The starting design is a nanobody against an HDIG domain-containing protein from Gammaproteobacteria. It sits across two helical stretches of the target and the loops that follow them, making contact mainly through CDR2 and CDR3.

Target sequence: MSDIIKEIEALYLDYGSQTYEEKCSQLQHAQQCGTLAIEQGFDDELALAAFLHDIGHFIAQRNNTKGFTDFGHPAHDNIGAAFLAKHGFSRRIVMLVKEHVKVKRYLAASQPGYLEQLSHASKITLTQQGGAMTAQEVENYQKIAHLKDILTLRTLDDSGKLPQMTCKPLSYWLIQIAEHLRCK

Starting nanobody: QVQLVESGGRLVQTGGSLRLSCAASGDLSSIRRMGWFRQAPGKEREFVAAIFRRTGSTYYADSVAGRFTISRDNAKNTVALQMNSLKPEDTAIYYCAANPNVLRINLFDYWGQGTQVTVSS

Numbering runs sequentially along each chain, with no antibody scheme. CDR2 lies against target E39 and the loop around M165 and T166, while CDR3 reaches from L36 and Q40 across to L156 and L162. All structures and binding effects here come from computation, not experiment. Each variant is made from, and compared with, the best design so far, called the incumbent.

## Variant 1: R32D

In CDR1, R32 rests on target Q40 and hydrogen-bonds to the backbone of E39 and Q40. Aspartate here is predicted to destabilize the complex greatly. No reliable pose emerges, perhaps because a negative charge is unwelcome near E39 and the backbone carbonyls.

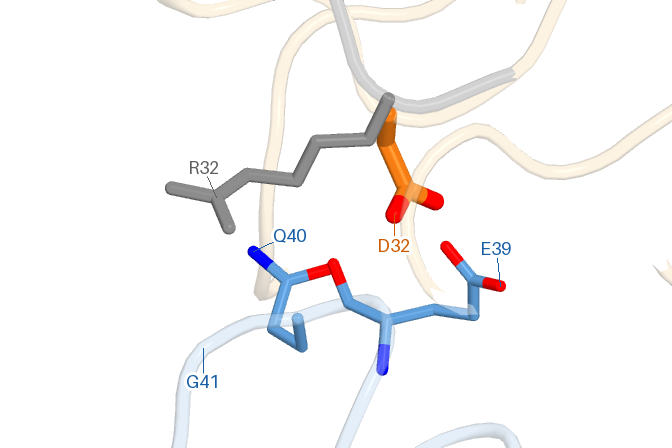
R32D laid onto the incumbent's pose, with the old side chain gray, the new one orange, and target E39, Q40 and G41 blue. In every panel, a dashed line is a polar contact in that particular model; the text counts only contacts that most of the models share.

## Variant 2: L103N

In CDR3, L103 nestles among target Q40, F42, T155 and L156, and its backbone hydrogen-bonds to S159. The replacement is predicted to be severely damaging. The nanobody cannot be placed with confidence, and polar asparagine probably suits this largely hydrophobic patch poorly.

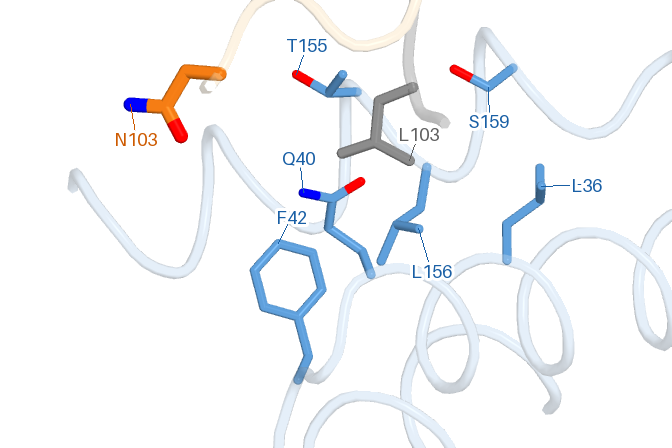
L103N laid onto the incumbent's pose, near target F42, T155 and L156.

## Variant 3: Y59I

Y59 of CDR2 lies against target L162 and M165. With isoleucine, predicted affinity is lower. I59 retains only M165, suggesting that the ring is needed to span both residues, and binder R32 and L103 each lose a contact with target Q40.

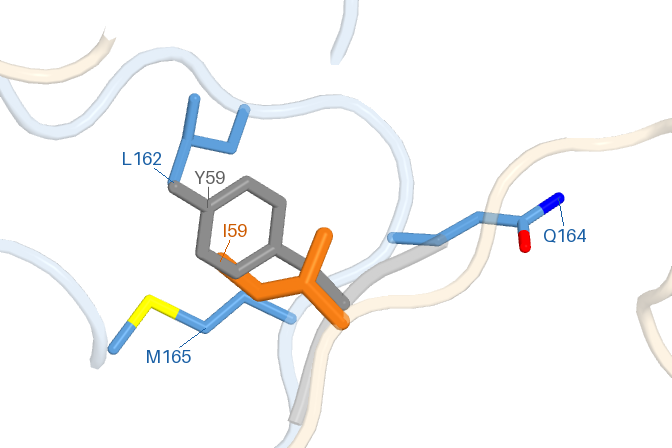
Y59I beside target L162, Q164 and M165.

## Variant 4: T55V and R104K

T55 of CDR2 touches target E39 and K168, hydrogen-bonding to E39 through both side chain and backbone. R104 of CDR3 has no lasting target contact. Together the replacements are predicted to stabilize the complex, and both are carried forward.

V55 gives up the side-chain hydrogen bond, keeps the other contacts and adds target T35 and I38, while K104 stays uninvolved. Nearby, binder R54 gains target G41 and binder G56 bonds to E39, although R32 and L103 each lose a contact. Better nonpolar packing by valine is a plausible cause, but neither replacement is tested alone.

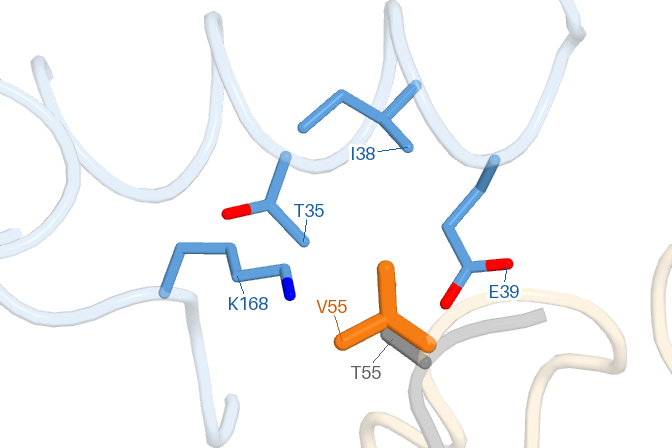
T55V among target T35, I38, E39 and K168.

## Variant 5: F52I

F52 of CDR2 presses against target L36, E39 and M165. Predicted binding is sharply reduced with isoleucine. No dependable pose results, possibly because a side chain branching next to the backbone fits this space badly.

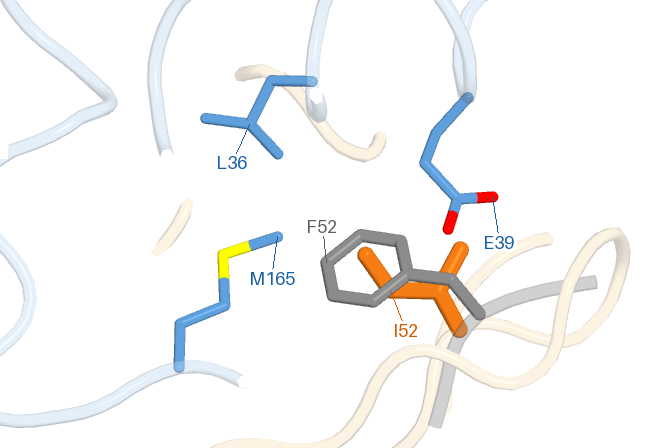
F52I near target L36, E39 and M165.

## Variant 6: S57F

In the incumbent's CDR2, S57 touches target M165 and hydrogen-bonds to the backbone of T166. Phenylalanine is predicted to be highly damaging. The ring meets target T35, T166, C167 and K168, but the hydrogen bond disappears and binder V55 loses I38 and K168. The added bulk seems to crowd its neighbour.

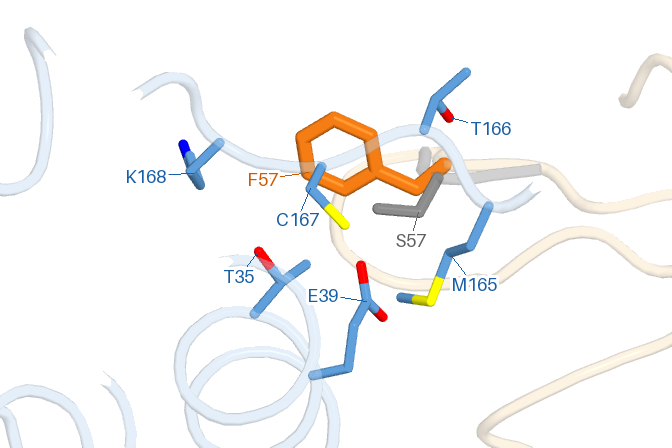
S57F with target T35 and the loop from M165 to K168.

## Variant 7: R32G

Binder R32 now contacts only target Q40, through packing and a hydrogen bond to its backbone. With glycine, predicted binding is essentially unchanged, and the incumbent stays. G32 makes no persistent contact, so the arginine's interactions appear dispensable in this design.

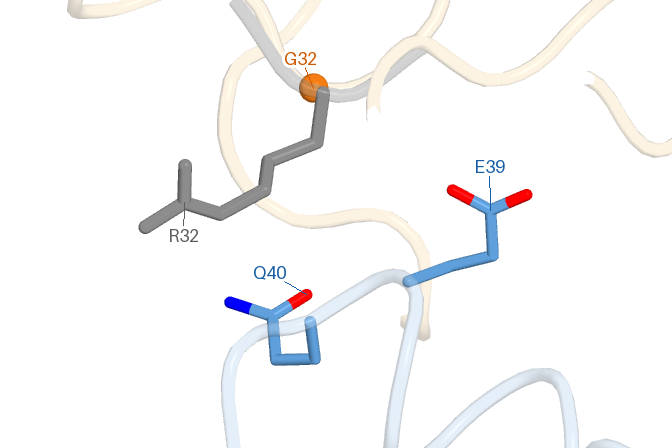
R32G beside target E39 and Q40.

## Variant 8: F52L

Binder F52 still lies against target L36, E39 and M165. With leucine, predicted affinity is higher, and this variant becomes the incumbent.

L52 keeps E39 and M165 but releases L36. Binder R32 and the backbone of R53 gain hydrogen bonds to target E39, while the contacts R54 and G56 acquired in variant 4 disappear. Leucine branches farther from the backbone than isoleucine and is smaller than phenylalanine, which may let the loop settle better around E39.

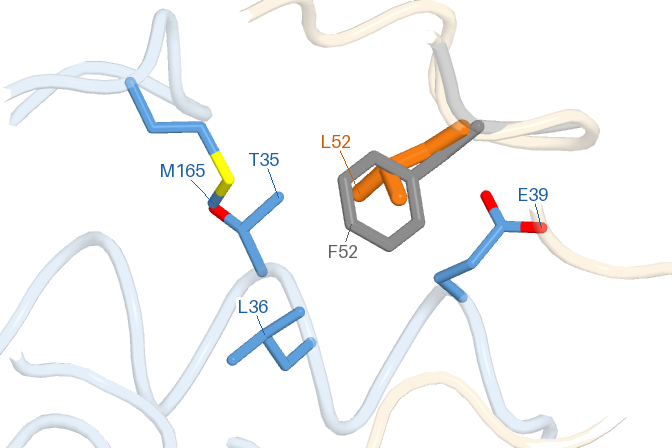
F52L among target T35, L36, E39 and M165.

## Variant 9: L103V

The side chain of binder L103 contacts target F42, T155 and L156. Shortening it to valine is predicted to destabilize the complex. V103 keeps its backbone bond to S159 but no longer reaches F42, and binder V55 loses target K168. Length apparently matters here as well as hydrophobicity.

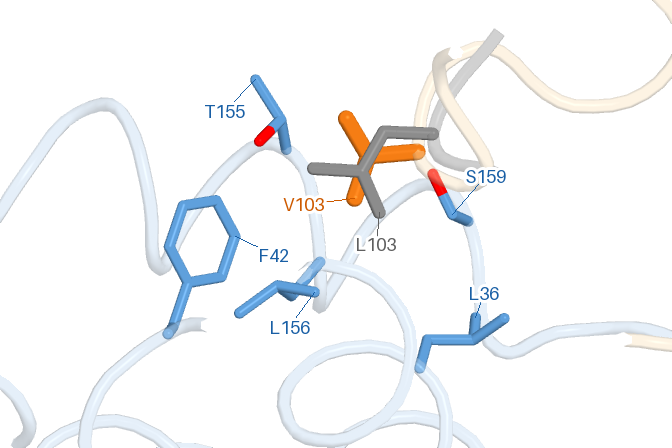
L103V near target F42, T155, L156 and S159.

## Variant 10: Y59D

Binder Y59 spans target L162 and M165. Predicted binding is reduced with aspartate. D59 touches Q164 and M165, and gains elsewhere, including a hydrogen bond from binder D62 to Q164, do not compensate. As with isoleucine, this position loses L162, which again suggests that the ring's reach is useful.

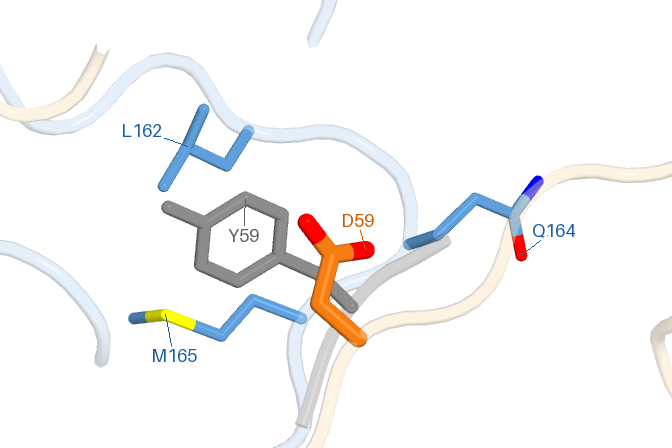
Y59D beside target L162, Q164 and M165.

## Variant 11: R32K and R53Y

Binder R32 leans on target E39 and Q40 and bonds to the E39 backbone, while R53 of CDR2 bonds to E39 through its own backbone. The pair is predicted to be damaging. K32 keeps the packing, Y53 only grazes E39, and both hydrogen bonds vanish. Their loss may explain the result, though the two replacements cannot be judged separately.

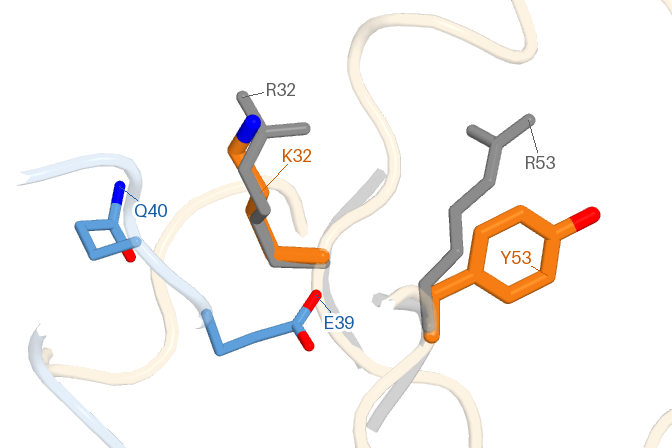
R32K and R53Y with target E39 and Q40.

## Variant 12: R32A and V55S

Binder R32 contacts target E39 and Q40, and V55 sits among T35, I38, E39 and K168. With both shortened, predicted affinity is much lower. There is no trustworthy pose to inspect. Since glycine is tolerated at position 32 in an earlier incumbent, suspicion falls on V55S, without proof.

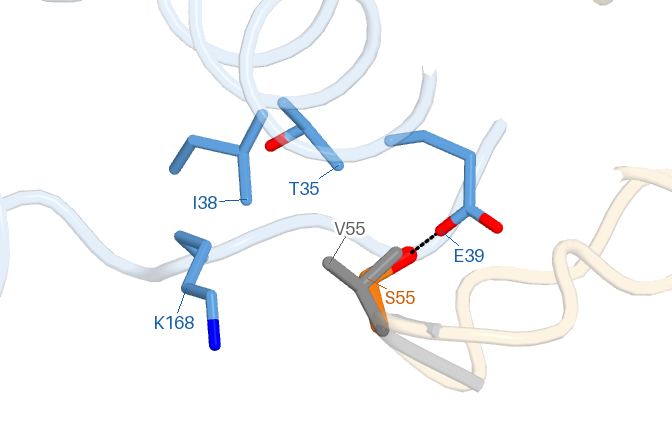
V55S among target T35, I38, E39 and K168.

## Variant 13: N101H

N101 of CDR3 only brushes target Q40. Histidine is predicted to destabilize the complex strongly. H101 is just as peripheral, while binder I105 gains target L162 and V55 loses K168. These contacts do not explain so large an effect.

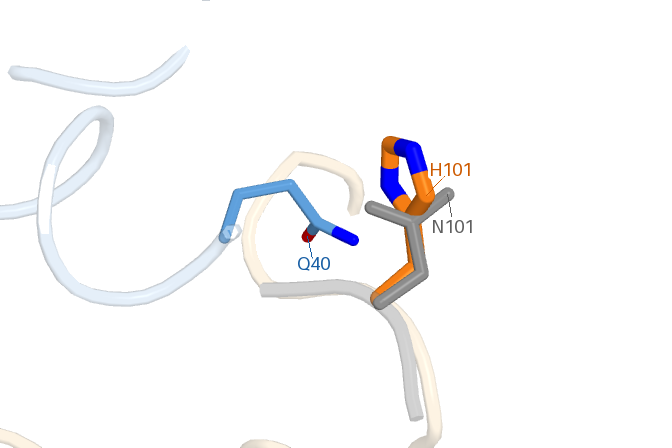
N101H near target Q40.

## Variant 14: R54H and V102T

R54 of CDR2 rests on target E39, and V102 of CDR3 on L36 and Q40. Predicted binding is greatly reduced by the pair. H54 preserves the arginine's contacts, whereas T102 shifts its packing to E39 and adds a hydrogen bond to Q40. Binder P100 loses its backbone bond to Q40. Lost hydrophobic contact with L36 may matter, but H54 could also contribute.

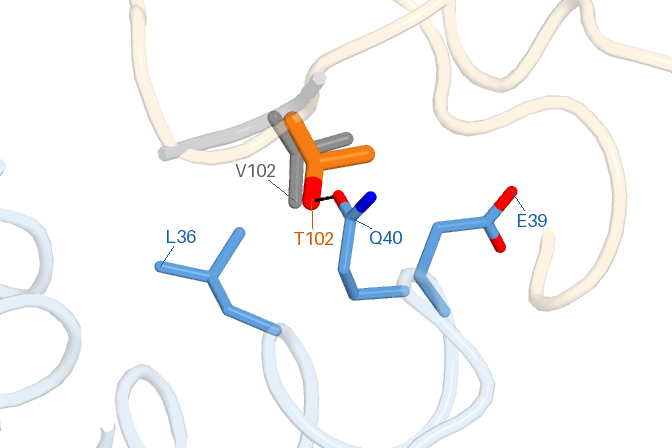
V102T beside target L36, E39 and Q40.

## Variant 15: V55T and N101D

Binder V55 touches target T35, I38, E39 and K168, while N101 skims Q40. Restoring threonine and introducing aspartate is predicted to be very damaging. No convincing pose is found. The starting design has a defined pose with T55, so the new charge at 101 may share responsibility.

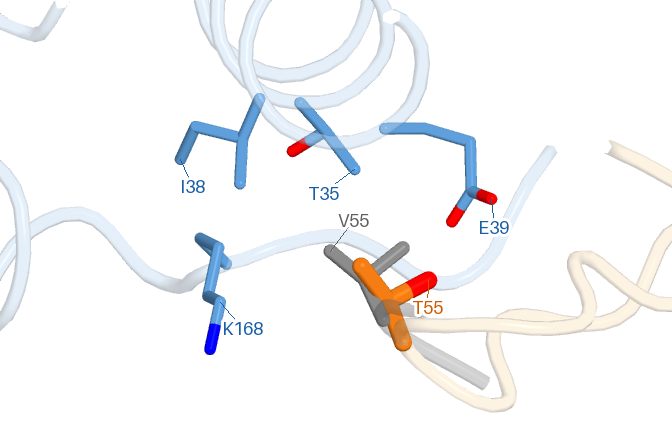
V55T laid onto the incumbent's pose, near target T35, I38, E39 and K168.

## Variant 16: V55A

Here binder V55, with the same target neighbours, is replaced alone. Predicted affinity is far lower. The pose becomes uncertain, and alanine is probably too small to cover target T35 and I38 as valine does.

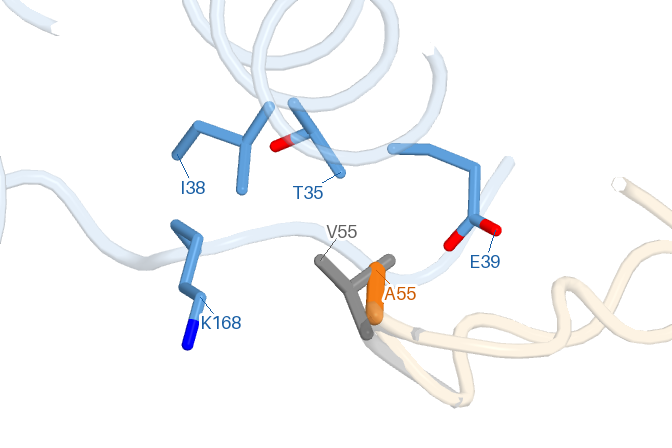
V55A laid onto the incumbent's pose, near target T35, I38, E39 and K168.

## Variant 17: G56Y

G56 of CDR2 makes only glancing contact with target T166. Tyrosine is predicted to be tolerated, with no clear gain, so the incumbent stands. Y56 scarcely engages T166 either, and binder S57 loses target M165. The ring probably points away from the interface.

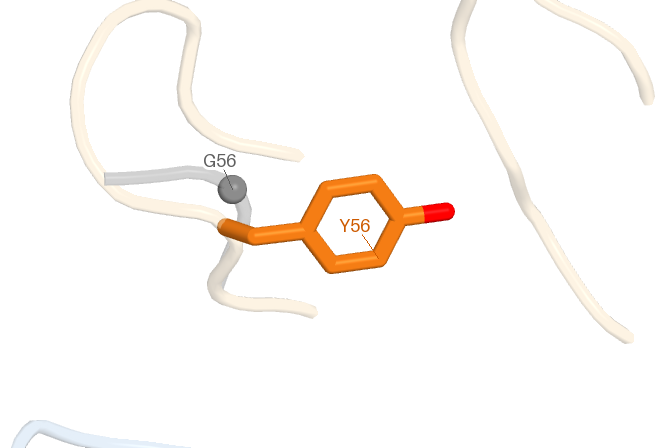
G56Y, with no target residue close enough to be drawn.

## Variant 18: T58F

T58 of CDR2 hydrogen-bonds through its backbone to target T166. Phenylalanine is predicted to be advantageous and is kept. F58 preserves the backbone bonds and also lies against T166, while binder I105 gains target L162 and V55 loses K168. The ring likely helps by adding packing where the hydrogen bonds need no particular side chain.

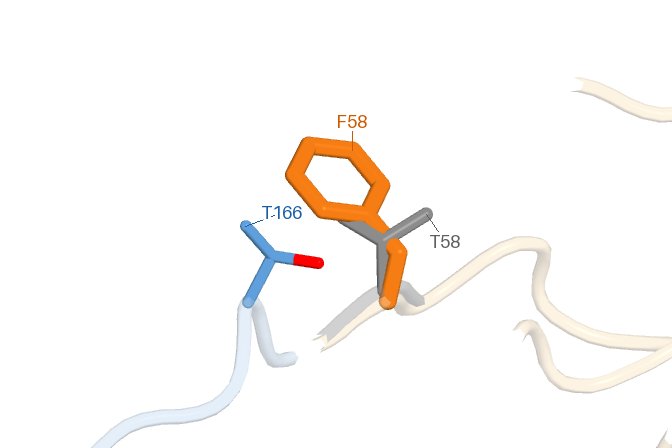
T58F beside target T166.

## The resulting design

Variant 18 is the best overall, carrying F52L, T55V, T58F and R104K. Its predicted binding is greatly improved over the start, and its interface is modelled with confidence.

Final nanobody: QVQLVESGGRLVQTGGSLRLSCAASGDLSSIRRMGWFRQAPGKEREFVAAILRRVGSFYYADSVAGRFTISRDNAKNTVALQMNSLKPEDTAIYYCAANPNVLKINLFDYWGQGTQVTVSS

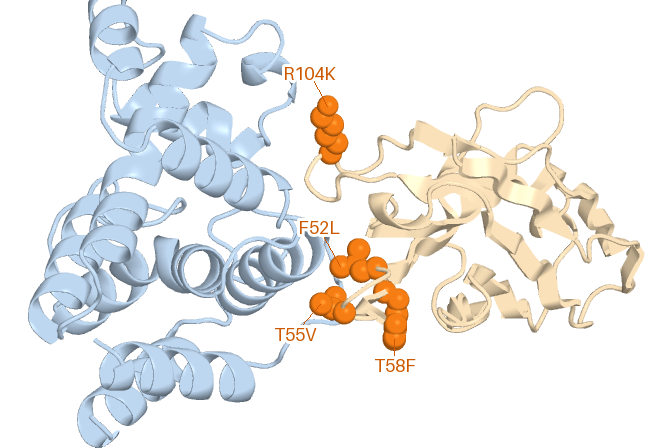
The final complex, with the target pale blue, the binder pale orange, and the side chains changed by F52L, T55V, T58F and R104K as orange spheres.

## What this target wants

The predictions favor a binder whose backbone hydrogen-bonds to target E39, Q40, S159 and T166, surrounded by nonpolar side chains of suitable shape. In CDR2, that means leucine at 52 against target M165, valine at 55 against T35 and I38, a small hydrogen-bonding serine at 57, and aromatic rings at 58 and 59 along the target loop. In CDR3, they favor a leucine at 103 that reaches target F42, asparagine retained at 101 and, less certainly, valine at 102.

Binder position 32 tolerates glycine and 56 tolerates tyrosine, without predicted benefit. The predictions argue against aspartate at 32 or 59, isoleucine at 52 or 59, a smaller residue at 55, bulk at 57, and a shorter or polar side chain at 103.